Designing an antibody Fv against a LexA repressor DNA-binding domain-containing protein

The binder covers a largely helical surface of its target, a LexA repressor DNA-binding domain-containing protein. A helix near the amino terminus and another later in the sequence present isoleucine and leucine side chains among polar and charged neighbors. All structures and binding effects described here are computed, and nothing has been measured.

Target sequence: MDINYKIIDTQRIIDYITSFPKGVSVEEIIQNSGADKLRVYPALFELEQSGFLEVLKREELGAPIMVRKRIH

Starting Fv: VH: EVQLVESGGGLVQPGGSLRLSCAASGFTINIYFIHWVRQAPGKGLEWVASIFPGFGVTSYADSVKGRFTISADTSKNTAYLQMNSLRAEDTAVYYCARLPAASSDDDDDGDYWGQGTLVTVSS VL: DIQMTQSPSSLSASVGDRVTITCRASQSIRNKLAWYQQKPGKAPKLLIYSASSLQSGVPSRFSGSRSGTDFTLTISSLQPEDFATYYCQQSFNGILTFGQGTKVEIK

Here is the predicted structure of the unmutated complex.
């Protein structure tokens, strides 16, 4: 069986972020979204670049800490 | 207003090809999953393929893998379904749709469907 | 692969009746289940998402529930405009699977 983990993890991250319109921590996404931990940061980068989400808070070195679905 | 408009359907012989288009307006397709769902005459709904254009991630129903390709051109805000090696059982109305992700009450979480475009595969 | 078994395939009912349609998933899909209504010649319309959440603009006589892998759409008091075909749809595993549909007809 071919399992497309990229689309599954993307869907799970989008669903989780969408469920928390005021914002959600990246730690909560890693622990609770059901997405593979190793795919979370790459997916968040792509989702930010695509315009899906905005980063509310970052670490000093730039990694996101809190994110929210962008309102259009 | 959010709209999806399909085009490109028609009559084609078995083994032939068609390309369907799904032109989106009122939203940018980059940040949504776009789906193709088909319905054979008198039959139920069958999912065909999905794309998230911002990543280019795709998935396909087993019945169409290797024959159909979903793609998107974000500069034209349009998704496509390239259908090759068509068979009689591919005869259907093809809808493109933006379907909901998770719970939210805003307009961005509703479903949107095109009017459908008919593909007839017949000798 | 996840199979969605929808029942019944059709039913006849009168205005005012309570109508129940069920879908069973072959494995856990959490709450990743939606219900759609479709009238002849029209595209489907979302009623319920996330198993039990009512879509904006959908009348409150529609409700969805989940018990494990069993999902239920209920119409508490059937109205003339509710005669249509209903589909469940799962979205858990990166592909979408529709049930075969339930046609609700006037008795």
């Amino acid at each position: 069986m071919d399992i497309n983990y990229k689309i599954i993890d993307t869907q799970r991250i989008i669903d989780y972020i969408t469920s928390f319109p005021k914002g959600v921590s990246v730690e909560e996404i890693i622990q609770n979204s059901g997405a593979d931990k190793l795919r979370v940061y790459p997916a968040l980068f792509e989702l930010e670049q695509s315009g899906f989400l905005e980063v509310l808070k970052r670490e000093e070195l730039g990694a996101p800490i809190m994110v929210r679905k962008r309102i259009h | 207003e959010v709209q999806l408009v399909e085009s490109g359907g028609g009559l084609v012989q078995p083994g032939g090809s068609l390309r369907l288009s799904c032109a989106a307006s009122g939203f940018t397709i980059n940040i949504y999953f776009i789906h193709w769902v088909r319905q054979a005459p008198g039959k139920g709904l069958e999912w065909v393929a999905s794309i998230f254009p911002g990543f280019g991630v795709t998935s396909y129903a087993d019945s169409v893998k290797g024959r159909f390709t979903i793609s998107a051109d974000t500069s034209k805000n349009t998704a496509y379904l390239q259908m090759n090696s068509l068979r009689a059982e591919d005869t259907a109305v093809y809808y493109c749709a933006r379907l909901p992700a998770a719970s939210s009450d805003d307009d961005d979480d509703g479903d949107y469907w095109g009017q459908g475009t008919l593909v007839t595969v017949s000798s | 692969d996840i199979q969605m078994t929808q029942s019944p395939s059709s039913l006849s009912a009168s205005v005012g009746d309570r109508v129940t349609i069920t879908c069973r998933a072959s494995q856990s899909i959490r709450n990743k289940l939606a219900w759609y209504q479709q009238k002849p010649g029209k595209a489907p319309k979302l009623l319920i998402y996330s198993a039990s959440s009512l879509q904006s603009g959908v009348p409150s006589r529609f409700s969805g529930s989940r018990s494990g892998t069993d999902f239920t759409l209920t119409i508490s008091s059937l109205q003339p405009e509710d005669f249509a075909t209903y589909y469940c749809q799962q979205s858990f595993n990166g592909i979408l699977t529709f049930g075969q549909g339930t046609k609700v007809e006037i008795k």

Binder residues are labelled heavy or light and numbered sequentially along each chain, not by an antibody scheme. At the start, heavy Ile31 and Phe33 in CDR-H1 and heavy Phe52, Phe55 and Val57 in CDR-H2 lay nonpolar side chains on the target. CDR-H3 and CDR-L1 contribute salt bridges. Each variant is made from the best design so far, called the incumbent, and is compared with it.

1. Heavy Asp109Tyr replaces a CDR-H3 carboxylate that forms a salt bridge with target Lys69. Computed binding goes down, and the starting design remains the incumbent. The variant cannot be placed reliably on the target, so its contacts offer no explanation. The mutation both removes a charge and adds a bulky ring, and this result alone cannot separate the two.

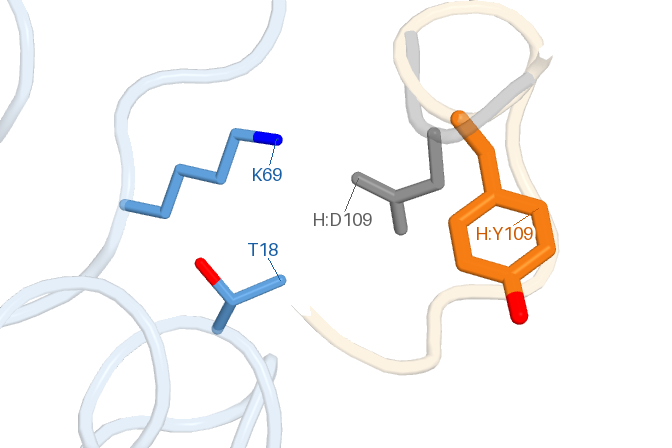
Heavy Asp109Tyr is shown with target Thr18 and Lys69, with the old side chain gray, the new one orange and target residues blue. In every panel, a dashed line is a polar contact in that particular model; the text follows the consensus of the predictions, so the two can differ.

2. Heavy Asp109Gln exchanges the same partner of target Lys69 for a neutral amide. Predicted binding is about the same, and aspartate stays. Glutamine makes no persistent contact with the target, which suggests that the salt bridge is worth little and that tyrosine's difficulty lies in its size or shape.

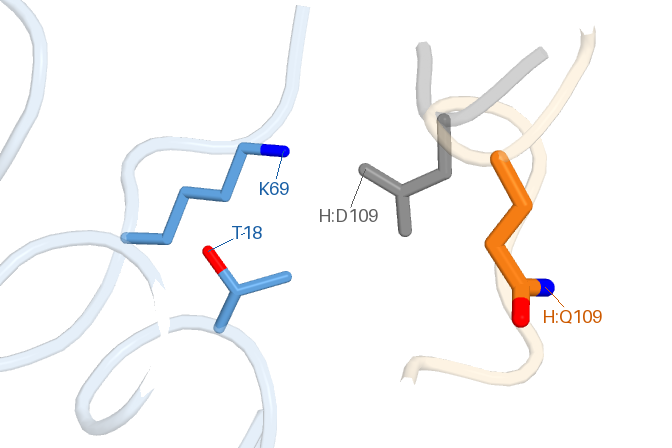
Heavy Asp109Gln is shown with target Thr18 and Lys69.

3. Heavy Phe55Met changes a CDR-H2 ring that lies against target Thr10, Ala43, Glu46 and Leu47, spanning both helices. The variant is predicted to bind more tightly and becomes the incumbent. Methionine keeps these contacts except the one with target Ala43, and heavy Phe33 now also reaches target Ile14. A flexible hydrophobic chain probably fits between the helices more easily than a rigid ring, letting its neighbors settle.

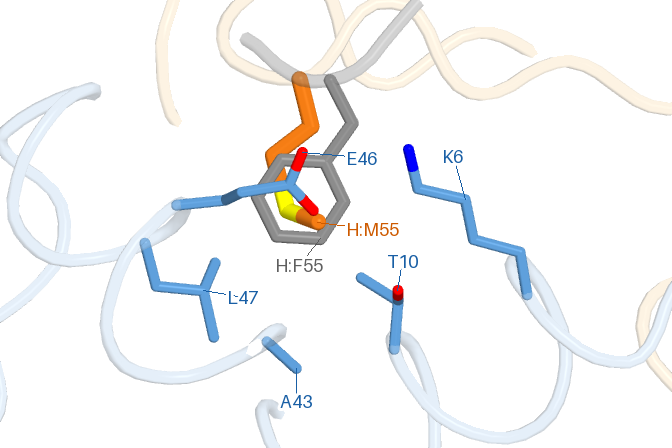
Heavy Phe55Met appears with target Lys6, Thr10, Ala43, Glu46 and Leu47.

4. Heavy Ala101Pro alters a CDR-H3 residue that only grazes target Ile14 and Asp15. Computed binding is essentially unchanged, so the incumbent keeps alanine. Proline rests against target Thr18, but that new contact brings no evident net benefit.

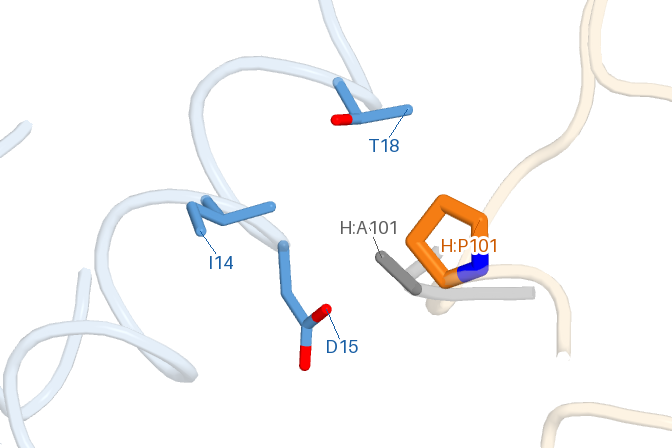
Heavy Ala101Pro is drawn with target Ile14, Asp15 and Thr18.

5. Light Asn93Gly removes a CDR-L3 side chain at a position in marginal contact with target Ile8. The mutation is computed to be unfavorable and is dropped. Glycine has the same faint contact, so the contacts do not explain the loss. One possibility is that the added backbone freedom makes the loop's bound shape costlier to hold.

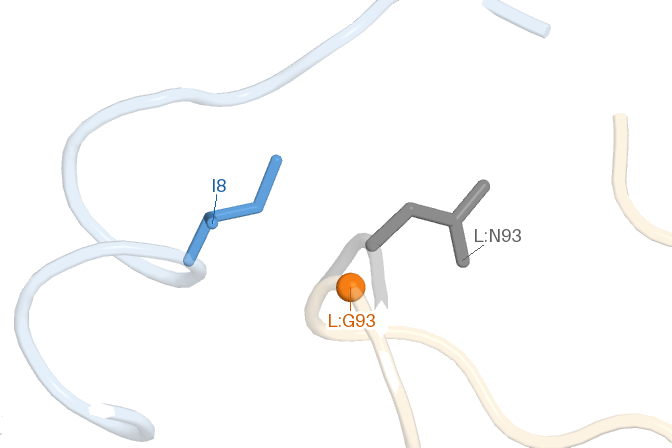
Light Asn93Gly is shown beside target Ile8.

6. Heavy Phe33Leu puts a branched aliphatic chain in place of the CDR-H1 ring that covers target Ile7, Gln11 and Ile14. Predicted binding is weaker, and phenylalanine stays. Leucine still meets target Gln11 but loses both isoleucines, while heavy Ala101 gains packing against target Asp15. Leucine is probably too small, or the wrong shape, to cover this nonpolar stretch of helix.

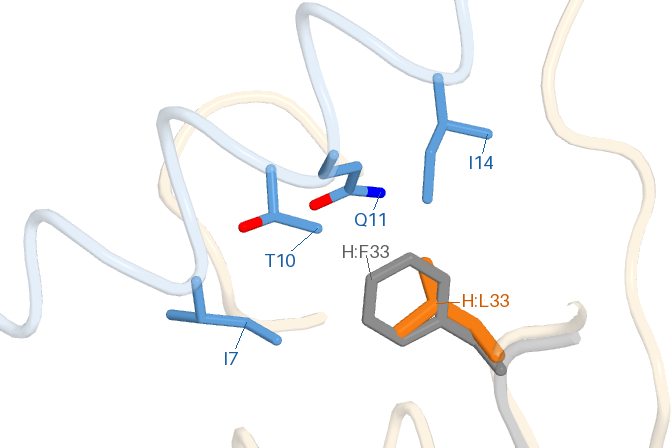
Heavy Phe33Leu appears with target Ile7, Thr10, Gln11 and Ile14.

7. Heavy Phe33Tyr adds a hydroxyl to the same ring over target Ile7, Gln11 and Ile14. Computed binding goes down sharply, and the incumbent stands. Tyrosine retains target Gln11 and Ile14 but loses Ile7, and the backbone hydrogen bond between heavy Thr58 and target Asn4 disappears. The site may have neither room nor a partner for a polar tip, so that the neighboring CDR-H2 is disturbed too.

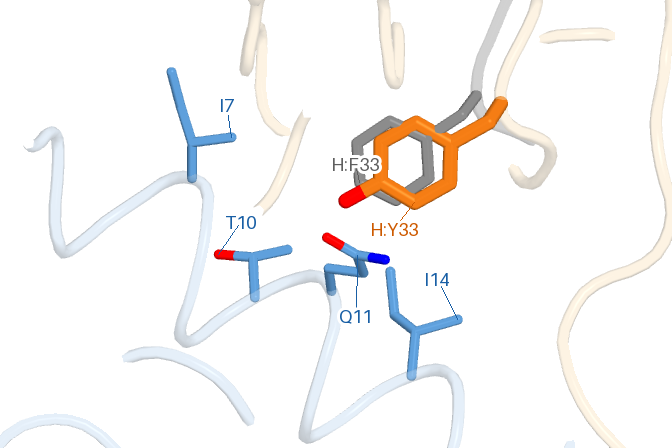
Heavy Phe33Tyr appears with target Ile7, Thr10, Gln11 and Ile14.

8. Heavy Ile31Tyr enlarges a CDR-H1 residue that, in the incumbent, sits against Gly51 and Phe52 in a target loop. This variant is predicted to bind more weakly and is set aside. Tyrosine touches the same residues, leaving the cause unclear, although the compact isoleucine may simply fit the loop better.

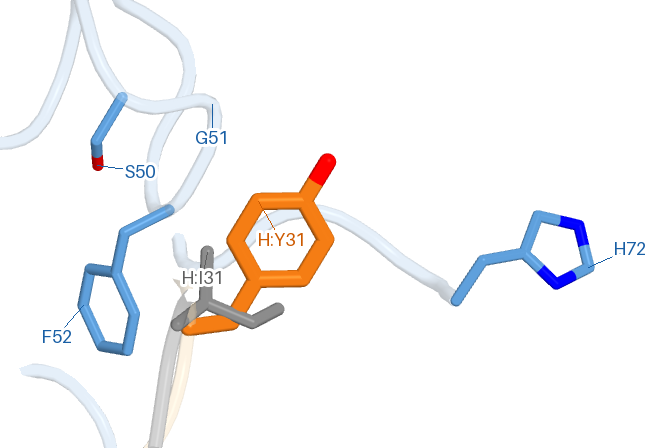
Heavy Ile31Tyr is drawn with target Ser50, Gly51, Phe52 and His72.

9. Light Ser91Ala takes the hydroxyl from a CDR-L3 residue that brushes target Gln11. Predicted binding holds about level, and serine is retained. Alanine makes the same slight contact, so the hydroxyl seems to contribute little.

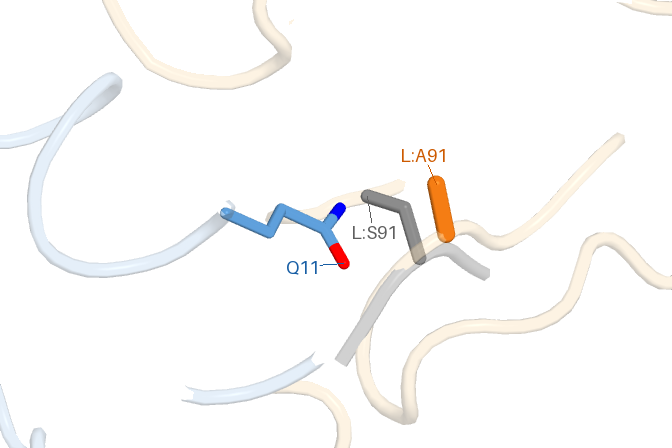
Light Ser91Ala is shown beside target Gln11.

10. Light Gly94Phe adds an aromatic side chain where CDR-L3 lightly touches target Ile7, Ile8 and Gln11. The modelled interface deteriorates severely, and glycine stays. No dependable bound arrangement emerges for the variant. The loop plausibly passes too close to the helix to admit a ring, or needs a backbone shape that glycine adopts most easily.

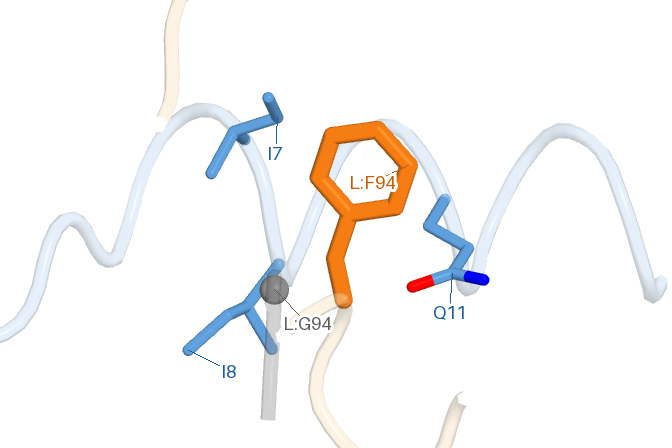
Light Gly94Phe appears with target Ile7, Ile8 and Gln11.

11. Heavy Ile31Pro, heavy Phe52Asp and light Ser91Asp are made together. Beforehand, heavy Ile31 contacts target Gly51 and Phe52, heavy Phe52 lies on target Ile14 and Leu47, and light Ser91 grazes target Gln11. Predicted binding is far weaker, and none of the mutations is kept. The variant's position on the target is uncertain, and no single mutation can be blamed. A carboxylate facing nonpolar residues is a reasonable suspect, since burying charge is costly, but the proline or the other aspartate could also disrupt the fit.

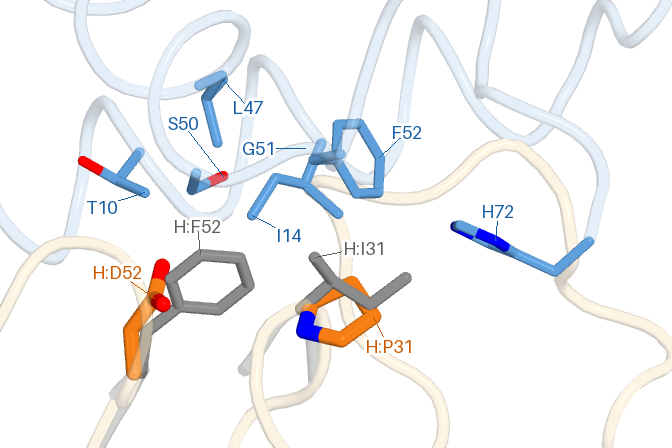
Heavy Phe52Asp and Ile31Pro, with the variant laid onto the earlier design's pose, are shown with target Thr10, Ile14, Leu47, Ser50, Gly51, Phe52 and His72.

12. Light Lys32Tyr replaces the CDR-L1 lysine that forms a salt bridge with target Asp15. Computed binding goes up, making this variant the incumbent. Tyrosine lies against target Arg12. Heavy Ala102 trades its packing on target Asp15 for a backbone hydrogen bond to it, and heavy Phe33 loses contact with target Ile14. Aromatic rings pair well with arginine, and removing a positive charge may ease repulsion where light Arg30 is already close to target Arg12.

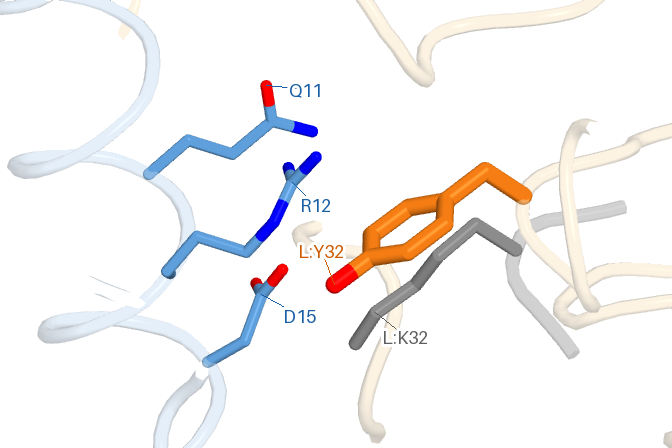
Light Lys32Tyr is drawn with target Gln11, Arg12 and Asp15.

13. Light Asn93Lys puts a long, positively charged chain at the CDR-L3 position that skims target Ile8. The variant is predicted to bind more weakly, so asparagine remains. Lysine packs against target Ile8 and light Gly94 gains a backbone hydrogen bond to target Gln11, but light Tyr32 loses target Arg12 and heavy Ile31 loses target Ser50. The local gains apparently cost more elsewhere. Since glycine also does worse here, asparagine may be supporting the loop's shape.

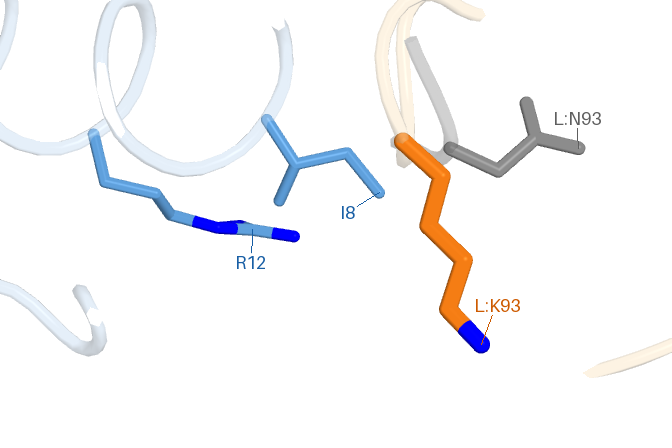
Light Asn93Lys is shown with target Ile8 and Arg12.

14. Heavy Thr28Ser, heavy Ala101Pro and light Leu96Phe are made together. In the incumbent, heavy Ala101 rests on target Asp15, while heavy Thr28 in CDR-H1 and light Leu96 in CDR-L3 have no lasting target contact. The modelled interface improves, and all three mutations are carried forward. Proline meets target Ile14 and Thr18, phenylalanine just reaches target Gln11, and serine still makes no regular contact. Backbone hydrogen bonds appear between heavy Met55 and target Lys6, and between light Gly94 and target Gln11. The loops may be seating better as a group, but no one mutation can take the credit, and proline alone is neutral in the earlier setting of variant 4.

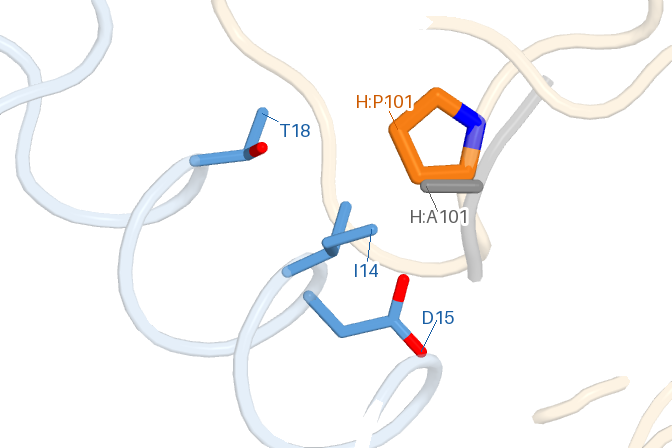
Heavy Ala101Pro appears with target Ile14, Asp15 and Thr18.

15. Heavy Phe33His substitutes a smaller, polar ring for the one that now lies on target Ile7 and Thr10. The mutation is computed to be strongly unfavorable and is discarded. The complex is too uncertain for new contacts to be read. Taken with leucine and tyrosine, histidine suggests that this site needs both the shape and the nonpolar character of phenylalanine.

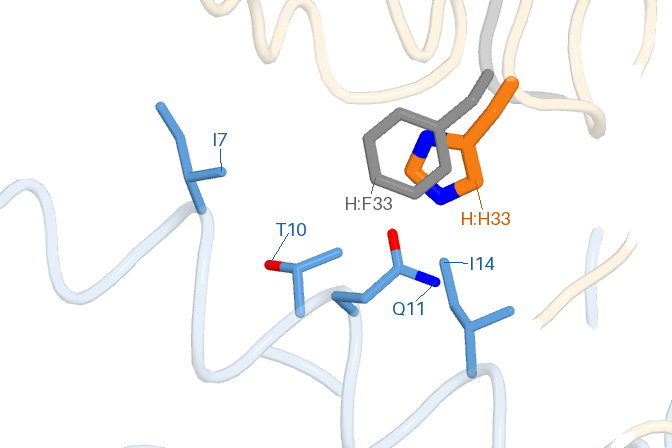
Heavy Phe33His is drawn with target Ile7, Thr10, Gln11 and Ile14.

16. Heavy Pro101Thr places a small hydroxyl-bearing residue where proline contacts target Ile14 and Thr18. Computed binding scarcely moves, and proline stays. Threonine forms a hydrogen bond with target Asp15 instead, which may roughly offset the lost packing.

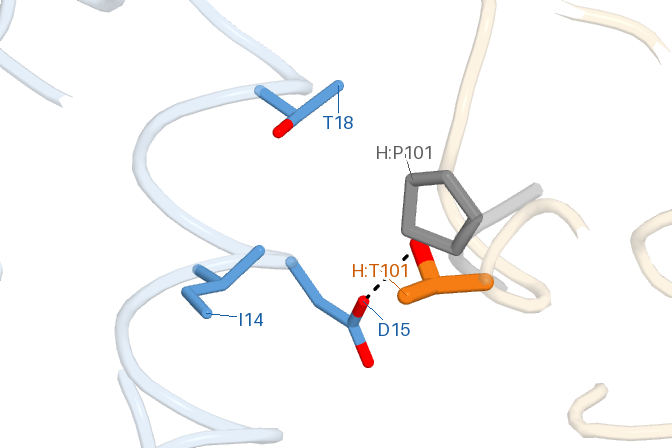
Heavy Pro101Thr is shown with target Ile14, Asp15 and Thr18.

The best design overall is variant 14, which carries heavy Thr28Ser, Phe55Met and Ala101Pro with light Lys32Tyr and Leu96Phe. Its predicted binding is far stronger than that of the starting design, and its interface is modelled with confidence.

Final Fv: VH: EVQLVESGGGLVQPGGSLRLSCAASGFSINIYFIHWVRQAPGKGLEWVASIFPGMGVTSYADSVKGRFTISADTSKNTAYLQMNSLRAEDTAVYYCARLPPASSDDDDDGDYWGQGTLVTVSS VL: DIQMTQSPSSLSASVGDRVTITCRASQSIRNYLAWYQQKPGKAPKLLIYSASSLQSGVPSRFSGSRSGTDFTLTISSLQPEDFATYYCQQSFNGIFTFGQGTKVEIK

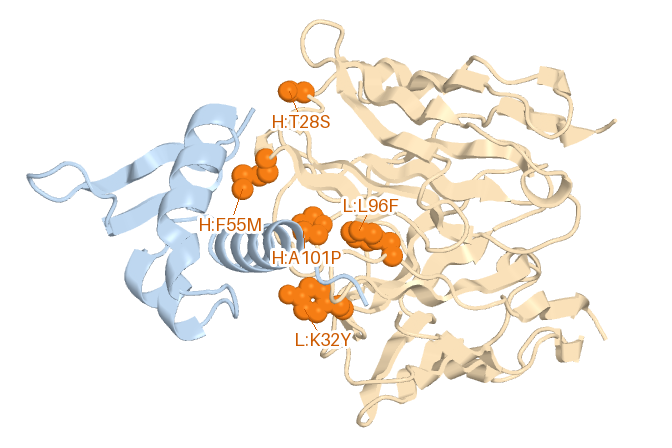
The whole final complex is shown with the target pale blue, the binder pale orange and the side chains that differ from the start as orange spheres.

Against this target, the predictions favor a closely fitted nonpolar center supplied by the heavy chain. Heavy position 33, over target Ile7 and Thr10, prefers phenylalanine to leucine, tyrosine or histidine. Heavy position 55, between the helices, prefers flexible methionine to phenylalanine, and heavy position 31 prefers isoleucine to tyrosine. Heavy Phe52 covers target Ile14 and Leu47, and heavy Val57 covers target Lys6 and Ile7, although no variant isolates either one.

Around that center, the predictions favor tyrosine over lysine at light position 32, where in the final complex it lies against target Arg12 and hydrogen bonds to target Asp15. They also favor keeping light Asn93 and Gly94, in a loop that makes backbone hydrogen bonds to target Gln11 and Arg12. There is more latitude elsewhere: heavy position 101 accepts alanine, proline or threonine, light position 91 accepts alanine, and heavy position 109 can give up its charge for glutamine.

The computed results argue against aromatic bulk at light position 94 or heavy position 109, polar rings at heavy position 33, and lysine at light positions 32 and 93. More tentatively, they argue against putting charge into the nonpolar center. On this surface, predicted binding seems to depend more on side-chain fit and loop shape than on keeping the starting salt bridges.